# Antibody variants against a DUF3224 domain-containing protein

The starting design is an antibody Fv modelled against a DUF3224 domain-containing protein from Actinomycetes. Every structure and binding outcome here comes from computation, and none from experiment.

Target: MAAYESTAEFTIEMTPVEGPLQGTSRFDFTKVWTGAMEGRGAGVMLSGGDPNVGEAGYVALERFEGTVDGRCGCFELQQFGLMSGGEGSLSYAVVPGSGTRDLAGIQGTIDLNTSNGHHVTFRYTLPD

Starting design: VH: QVQLQESGPGLVKPSETLSLTCTVSGFKVDYYLSHWVRQAPGKGLEWLGVILPRDGELYNTPFTSRLTISVDTSKNQFSLKLSSVTAADTAVYYCARLISADGAHWGQGTLVTVSS VL: EIVLTQSPDFQSVTPKEKVTITCRASQSVRNNFHWYQQKPDQSPKLLIKHATTLISGIPSRFSGSGSGTDFTLTINSLEAEDAATYYCQQDKGHLATFGQGTKLEIK

Predicted complex (target, then binder):
Amino acid sequence: MAAYESTAEFTIEMTPVEGPLQGTSRFDFTKVWTGAMEGRGAGVMLSGGDPNVGEAGYVALERFEGTVDGRCGCFELQQFGLMSGGEGSLSYAVVPGSGTRDLAGIQGTIDLNTSNGHHVTFRYTLPD
Amino acid sequence: QVQLQESGPGLVKPSETLSLTCTVSGFKVDYYLSHWVRQAPGKGLEWLGVILPRDGELYNTPFTSRLTISVDTSKNQFSLKLSSVTAADTAVYYCARLISADGAHWGQGTLVTVSS
Amino acid sequence: EIVLTQSPDFQSVTPKEKVTITCRASQSVRNNFHWYQQKPDQSPKLLIKHATTLISGIPSRFSGSGSGTDFTLTINSLEAEDAATYYCQQDKGHLATFGQGTKLEIK
Repeated sequence: MAAYESTAEFTIEMTPVEGPLQGTSRFDFTKVWTGAMEGRGAGVMLSGGDPNVGEAGYVALERFEGTVDGRCGCFELQQFGLMSGGEGSLSYAVVPGSGTRDLAGIQGTIDLNTSNGHHVTFRYTLPD
Repeated sequence: QVQLQESGPGLVKPSETLSLTCTVSGFKVDYYLSHWVRQAPGKGLEWLGVILPRDGELYNTPFTSRLTISVDTSKNQFSLKLSSVTAADTAVYYCARLISADGAHWGQGTLVTVSS
Repeated sequence: EIVLTQSPDFQSVTPKEKVTITCRASQSVRNNFHWYQQKPDQSPKLLIKHATTLISGIPSRFSGSGSGTDFTLTINSLEAEDAATYYCQQDKGHLATFGQGTKLEIK
């Protein structure tokens, strides 16, 4: 099991879509990833609560296609975010078992920093 | 106390990029919706876009090719860049938190004139 | 895109009279609907959020009603200080739009 830590960034386009639950929001999105992750992402976000007052939560599922540190493949990413009282938390991780090709068996987590755009630190492992 | 303040050049030449920054206090831009709205002289309010916390941005359809809204959470600021401006982009530009528990919070507005 | 159409565009009104401004959305926004007042050379001021909720500090002569696609702002006894332009605004799906505005003047 080899461990890596790399940096990447993305741009995102979001499209609001009528969600399946009354009073909640759905967004379909696409991403362009650059840096150590290079390729495209596509996914769905479902959100609830009221972000206008800082009391909200969301989940997201994304499929990445491209390269990670030069290795080609696909995998899925999941997010679980919460906000309350001007504070927040985010779990952002590789979906276990979703990796393909040279990324088969990838596991990992993402730290997201939004201080200028969307910058990530990707900490991942691959089978030996 | 929530405050928003627009800053940036008041005069921009045609075809150049209009760039504004909103400095925020009283809430973290990380966790609340941050909007840009403009108003041409003598005209109505026009919504430009919003930053969704930690996820991305939504833009009014006519602006999707020219407008970028971004955030700097370390400075508690968010910004607007509007490329390829013309005289039609002359307006007062507002940053705002449109809806909150205690009402809405708007900046004072800054006039940007697009002129040769 | 959700389009908001206000009526009337302009109204000249005598003080103490009741004023009604309407706004129609091109599709349902449920209660993601708000009313603003803007006086010359000032930032917009939120009057009513979520169709009917009066903002703290706004005089009780202002009220809002409606849901879905048809919304009304009422000023029960117009004061001279209410001369302003009024905007409806929706934010369904966090995409906002404003109505074209209604200008009220005092006779």

Residues are numbered sequentially along each chain, not by an antibody scheme. Heavy-chain L52, D55 and L58 in CDR-H2 cover target strand residues M14, P16, F27, M45 and Y58. In CDR-H1, heavy-chain Y31 lies against target M83 and G86 to G88, while heavy-chain Y32 and L33 join CDR-H3 around the target loop from P51 to G54. The heavy-chain framework meets target T114 and S115, and light-chain CDR-L3 reaches target P16, E18, F27 and P51.

## Trial 1: heavy-chain I99L

Heavy-chain I99L, compared with the starting design, is predicted to preserve affinity. Both isomers rest against target N52 from CDR-H3. Heavy-chain R54 loses its hydrogen bonds to the target backbone at L82 and S89, at no evident cost. The starting design remains the running best.

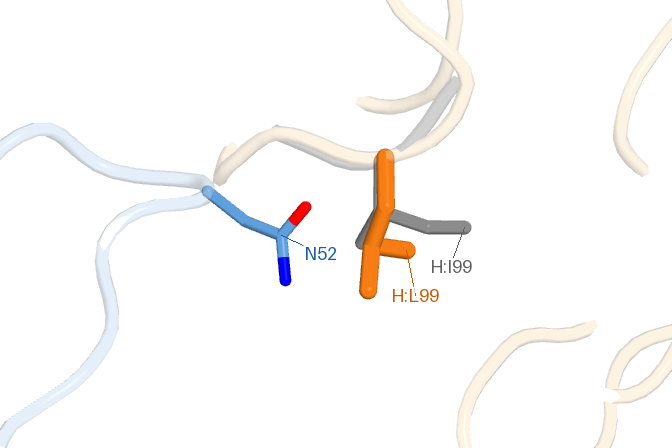
Heavy-chain I99L beside target N52, with the old side chain gray, the new one orange and the target blue. Each close-up shows one of several predicted models, with close polar atoms joined by dashes; only those that persist from model to model count as bonds in the text.

## Trial 2: heavy-chain Y31S/L58T

With heavy-chain Y31S/L58T, the modelled association deteriorates sharply. The tyrosine covers target M83, G86, E87 and G88, and the leucine covers target M14, P16 and F27. With smaller polar replacements, the antibody cannot be placed reliably. Lost hydrophobic packing is a likely cause, though the two effects cannot be separated. Neither mutation is kept.

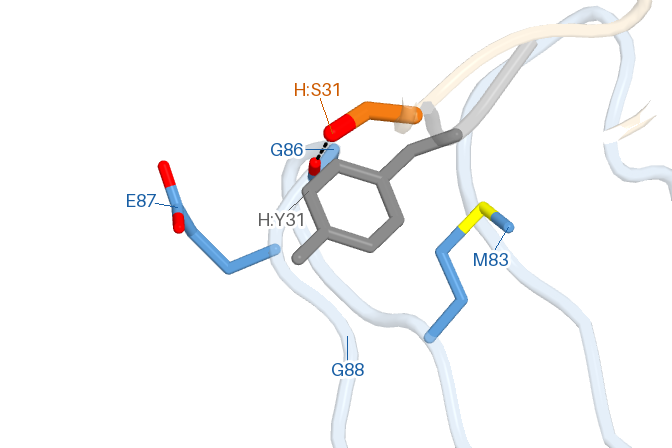
Heavy-chain Y31S with target M83, G86, E87 and G88.

## Trial 3: light-chain R30N

The light-chain R30N mutation spares predicted affinity. This CDR-L1 arginine only grazes target Q22 and G23, and asparagine makes no lasting contact, so there seems little to lose. The running best is unchanged.

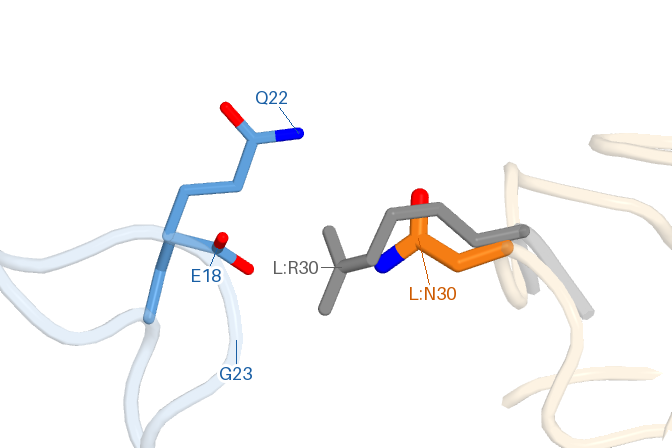
Light-chain R30N near target E18, Q22 and G23.

## Trial 4: light-chain R30G

Light-chain R30G, compared with the running best, is predicted to preserve affinity. Glycine gives up the faint contact with target Q22 and G23, and heavy-chain D55 slips off target M14. A side chain at light-chain position 30 appears dispensable, but the mutation is not carried forward.

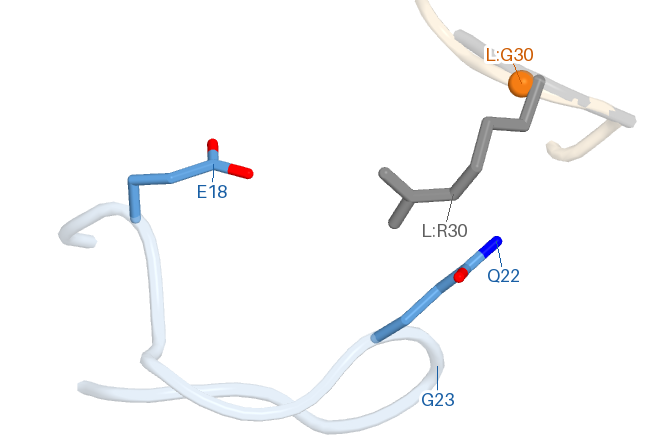
Light-chain R30G near target E18, Q22 and G23.

## Trial 5: heavy-chain R54L

With heavy-chain R54L, the computed association becomes far weaker. This CDR-H2 arginine hydrogen-bonds to the backbone of target L82 and S89, which a leucine side chain cannot do, and the variant has no dependable binding mode. Those bonds also vanish harmlessly in trial 1, so arginine's length or charge may matter more. R54 stays.

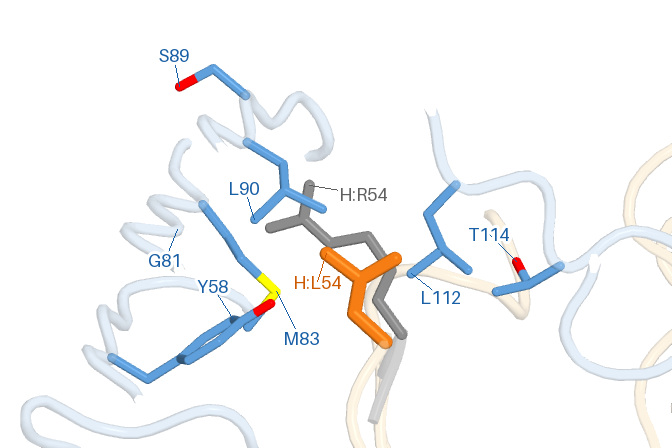
Heavy-chain R54L, laid onto the earlier design's pose, among target Y58, M83, S89 and L112.

## Trial 6: heavy-chain Y31Q

The heavy-chain Y31Q mutation severely compromises predicted affinity. A flexible amide replaces the ring lying on target M83 and G86 to G88, and the antibody's placement becomes uncertain. Glutamine may occupy room without supplying the ring's flat packing surface. It is set aside.

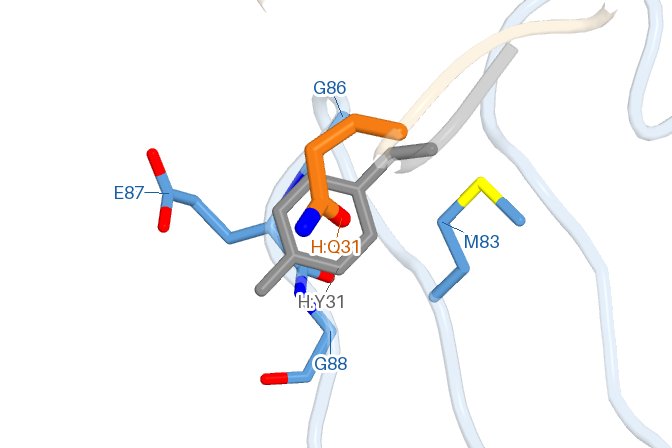
Heavy-chain Y31Q with target M83, G86, E87 and G88.

## Trial 7: heavy-chain L58K/light-chain K92Y

Heavy-chain L58K/light-chain K92Y, compared with the running best, is predicted to reduce affinity greatly. The first mutation brings a charge to the nonpolar target patch of M14, P16 and F27, and the second removes a CDR-L3 salt bridge to target E18. No convincing complex emerges. Either change could be responsible, and both are dropped.

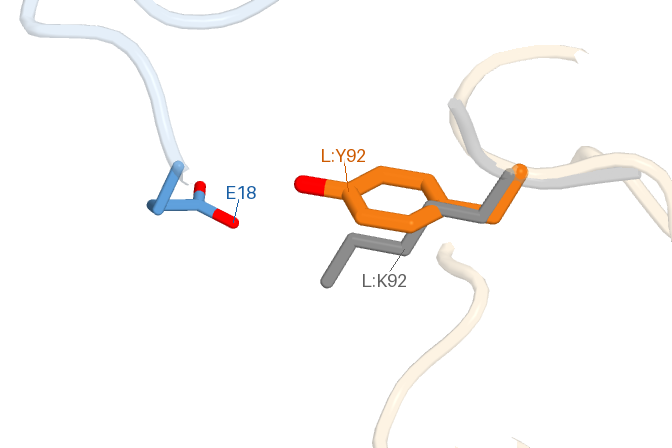
Light-chain K92Y, laid onto the earlier design's pose, beside target E18.

## Trial 8: heavy-chain L33I/light-chain D91T

With heavy-chain L33I/light-chain D91T, the modelled association deteriorates badly. In the running best, the leucine sits on target P51 and the CDR-L3 aspartate brushes target N52, whereas the variant has no settled placement. Both replacements branch close to the backbone and may fit poorly by this loop, but neither is tested alone. The pair is discarded.

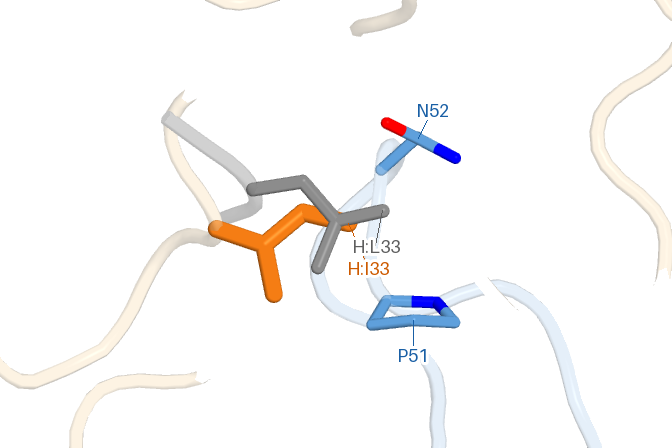
Heavy-chain L33I beside target P51 and N52.

## Trial 9: heavy-chain Y31G/A101K

The heavy-chain Y31G/A101K mutations greatly boost predicted affinity. Glycine gives up the ring's packing and only skims target P51, G54, M83 and G86. In CDR-H3, lysine lies against target V53, which alanine hardly reaches. Heavy-chain V71 and T73 gain backbone hydrogen bonds to target N116 and S115 respectively, while heavy-chain R54 loses its bonds to target L82 and S89.

Removing the ring may let the heavy chain reseat while lysine's long aliphatic stem adds packing, but neither mutation can take the credit alone. This variant becomes the running best.

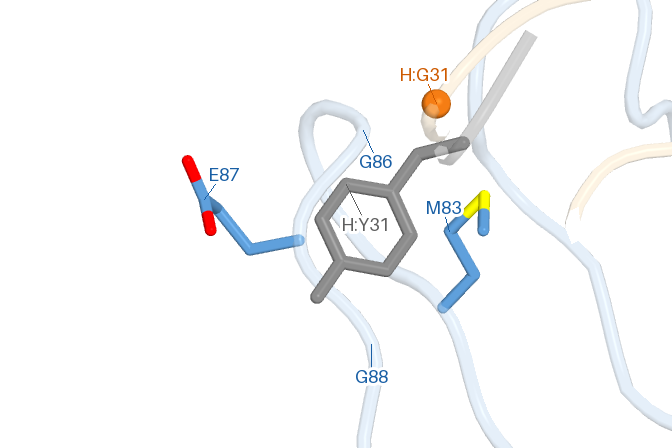
Heavy-chain Y31G with target M83, G86, E87 and G88.

## Trial 10: heavy-chain D55P

Heavy-chain D55P, compared with the running best, is predicted to reduce affinity. Aspartate contacts target M14, M45 and Y58. Proline trades target Y58 for I12 and adds a backbone hydrogen bond to target H118. Its neighbours gain some packing, but heavy-chain E57 and V71 lose their bonds to target H118 and N116 respectively. The rigid ring may reshape CDR-H2 unfavorably, and it is not kept.

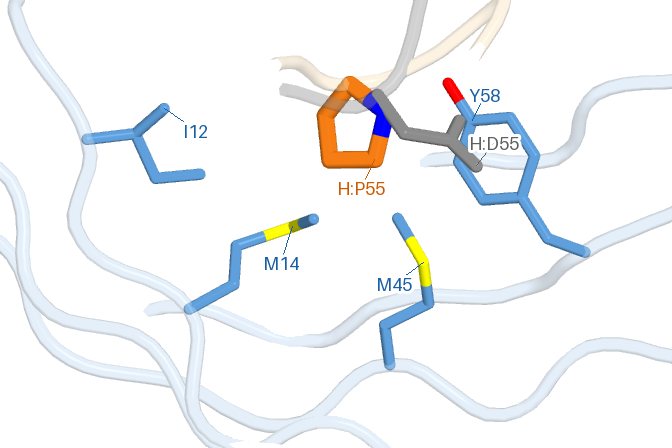
Heavy-chain D55P among target I12, M14, M45 and Y58.

## Trial 11: light-chain R30K

With light-chain R30K, the computed association seems to hold. In the current running best, arginine forms a salt bridge with target E18 and leans on target Q22. Lysine retains only the bridge, suggesting that the Q22 contact adds little. Arginine stays.

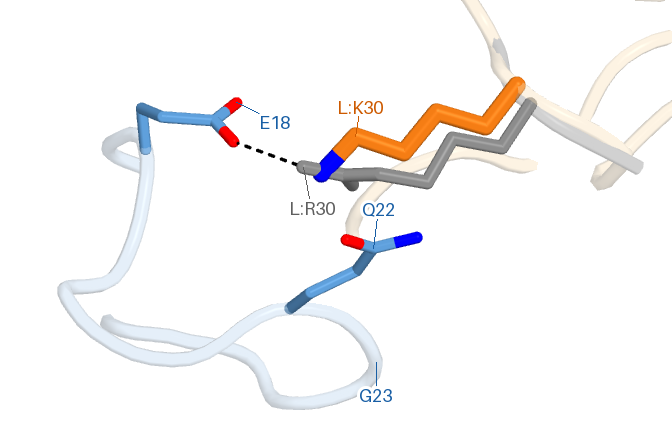
Light-chain R30K near target E18, Q22 and G23.

## Trial 12: heavy-chain G31N

The heavy-chain G31N mutation strongly compromises expected affinity. Glycine sits just within reach of target P51, G54, M83 and G86, and with asparagine the complex is no longer well defined. As with glutamine earlier, an amide may add polar bulk without useful packing. Glycine's backbone freedom could also matter, and it is retained.

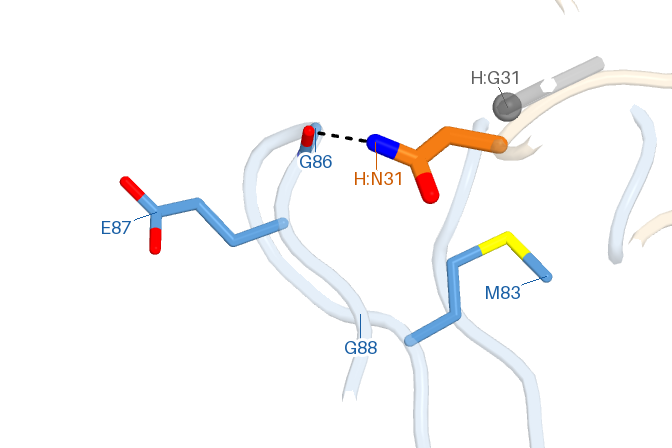
Heavy-chain G31N with target M83, G86, E87 and G88.

## Trial 13: heavy-chain L33K

Heavy-chain L33K, compared with the running best, is predicted to reduce affinity sharply. Both side chains lie on target P51 and N52, so the direct contacts do not explain the drop. Partly burying a charge may be the cost. Despite some new contacts elsewhere, light-chain R30 loses its salt bridge to target E18, and heavy-chain E57 and T73 lose hydrogen bonds to target H118 and S115. Leucine stays.

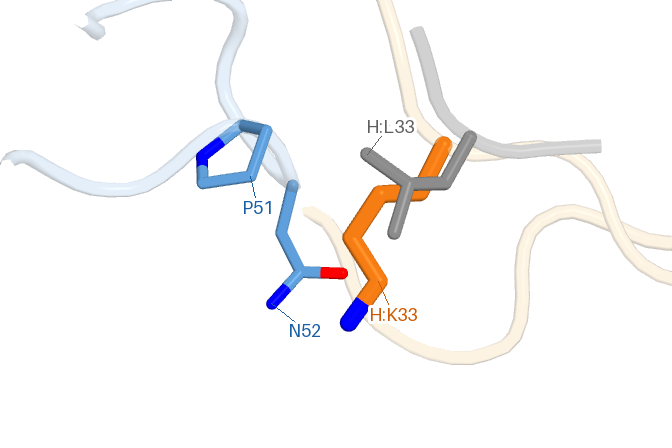
Heavy-chain L33K beside target P51 and N52.

## Trial 14: heavy-chain L58N

With heavy-chain L58N, the modelled association deteriorates steeply. Leucine covers target M14, P16 and F27, while the similarly sized asparagine leaves the antibody without a reliable position. This single mutation suggests that the patch needs a hydrophobic partner, consistent with the paired trials that put threonine or lysine here. The running best stands.

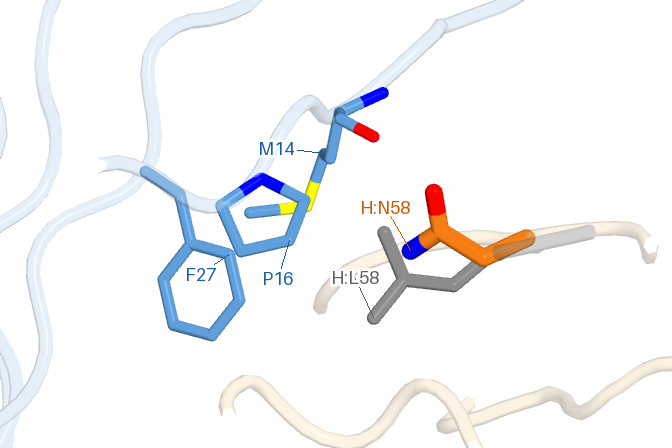
Heavy-chain L58N against target M14, P16 and F27.

## Trial 15: light-chain G93L

The light-chain G93L mutation boosts predicted affinity. This CDR-L3 glycine scarcely meets target P16, S25 and F27, whereas leucine settles against target P16, V17, E18 and S25. Filling the space over these strands probably outweighs two losses: heavy-chain D55 leaves target Y58, and heavy-chain E57 loses its hydrogen bond to target H118. The mutation joins the running best.

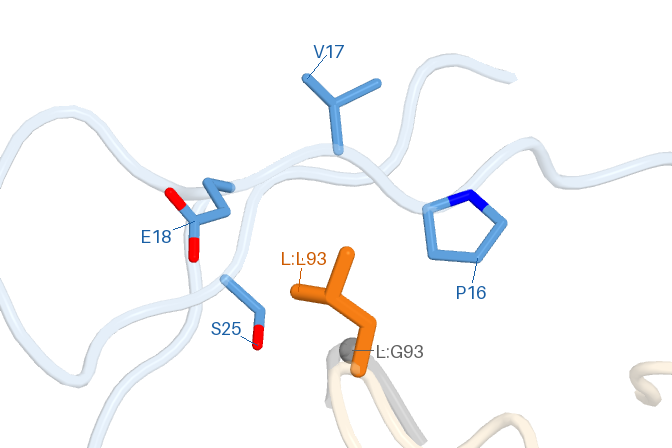
Light-chain G93L against target P16, V17, E18 and S25.

## Trial 16: heavy-chain D55Q

Heavy-chain D55Q, compared with the running best, is predicted to enhance affinity. Aspartate touches target M14 and M45, while glutamine lies on target M45 and Y58, and heavy-chain E57 regains its hydrogen bond to target H118. A longer, uncharged side chain plausibly suits this largely nonpolar surface without constraining the backbone as proline does. The mutation is kept.

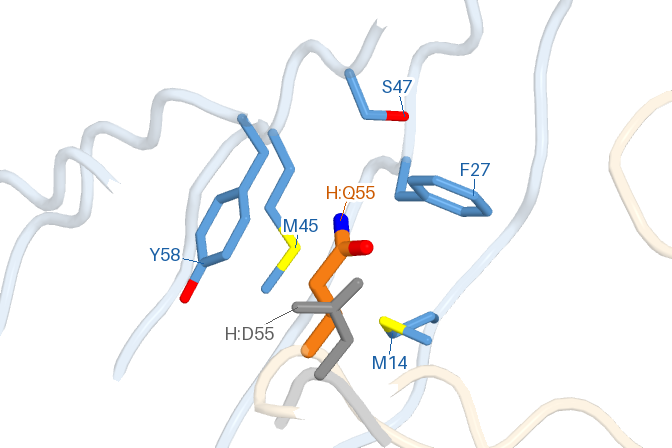
Heavy-chain D55Q among target M14, F27, M45, S47 and Y58.

## The final design and what the target wants

The best design overall carries heavy-chain Y31G/D55Q/A101K and light-chain G93L. It is predicted to bind far better than the starting design, with a confidently modelled interface.

Final design: VH: QVQLQESGPGLVKPSETLSLTCTVSGFKVDGYLSHWVRQAPGKGLEWLGVILPRQGELYNTPFTSRLTISVDTSKNQFSLKLSSVTAADTAVYYCARLISKDGAHWGQGTLVTVSS VL: EIVLTQSPDFQSVTPKEKVTITCRASQSVRNNFHWYQQKPDQSPKLLIKHATTLISGIPSRFSGSGSGTDFTLTINSLEAEDAATYYCQQDKLHLATFGQGTKLEIK

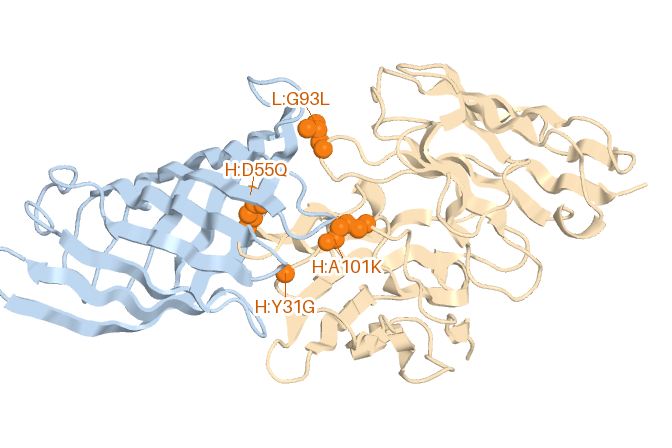
The final complex, with the target pale blue, the antibody pale orange and side chains that differ from the start as orange spheres.

The predictions favor hydrophobic cover for the target's strands, with heavy-chain L58 on target M14, P16 and F27, and light-chain L93 over target P16 to E18 and S25. Nearby, they favor neutral, flexible glutamine at heavy-chain 55 against target M45 and Y58, and arginine over leucine at heavy-chain 54.

At the target loop from P51 to G54, they favor leucine at heavy-chain 33, along with glycine at 31 and lysine at 101, whose gain is seen only as a pair. Polar contacts complete the modelled interface, including heavy-chain framework hydrogen bonds to target S115 and N116 and salt bridges from light-chain R30 and K92 to target E18. Light-chain position 30 nevertheless tolerates every replacement tried.

On the heavy chain, the predictions argue against polar or charged side chains at 58, lysine at 33, amides at 31 and proline at 55.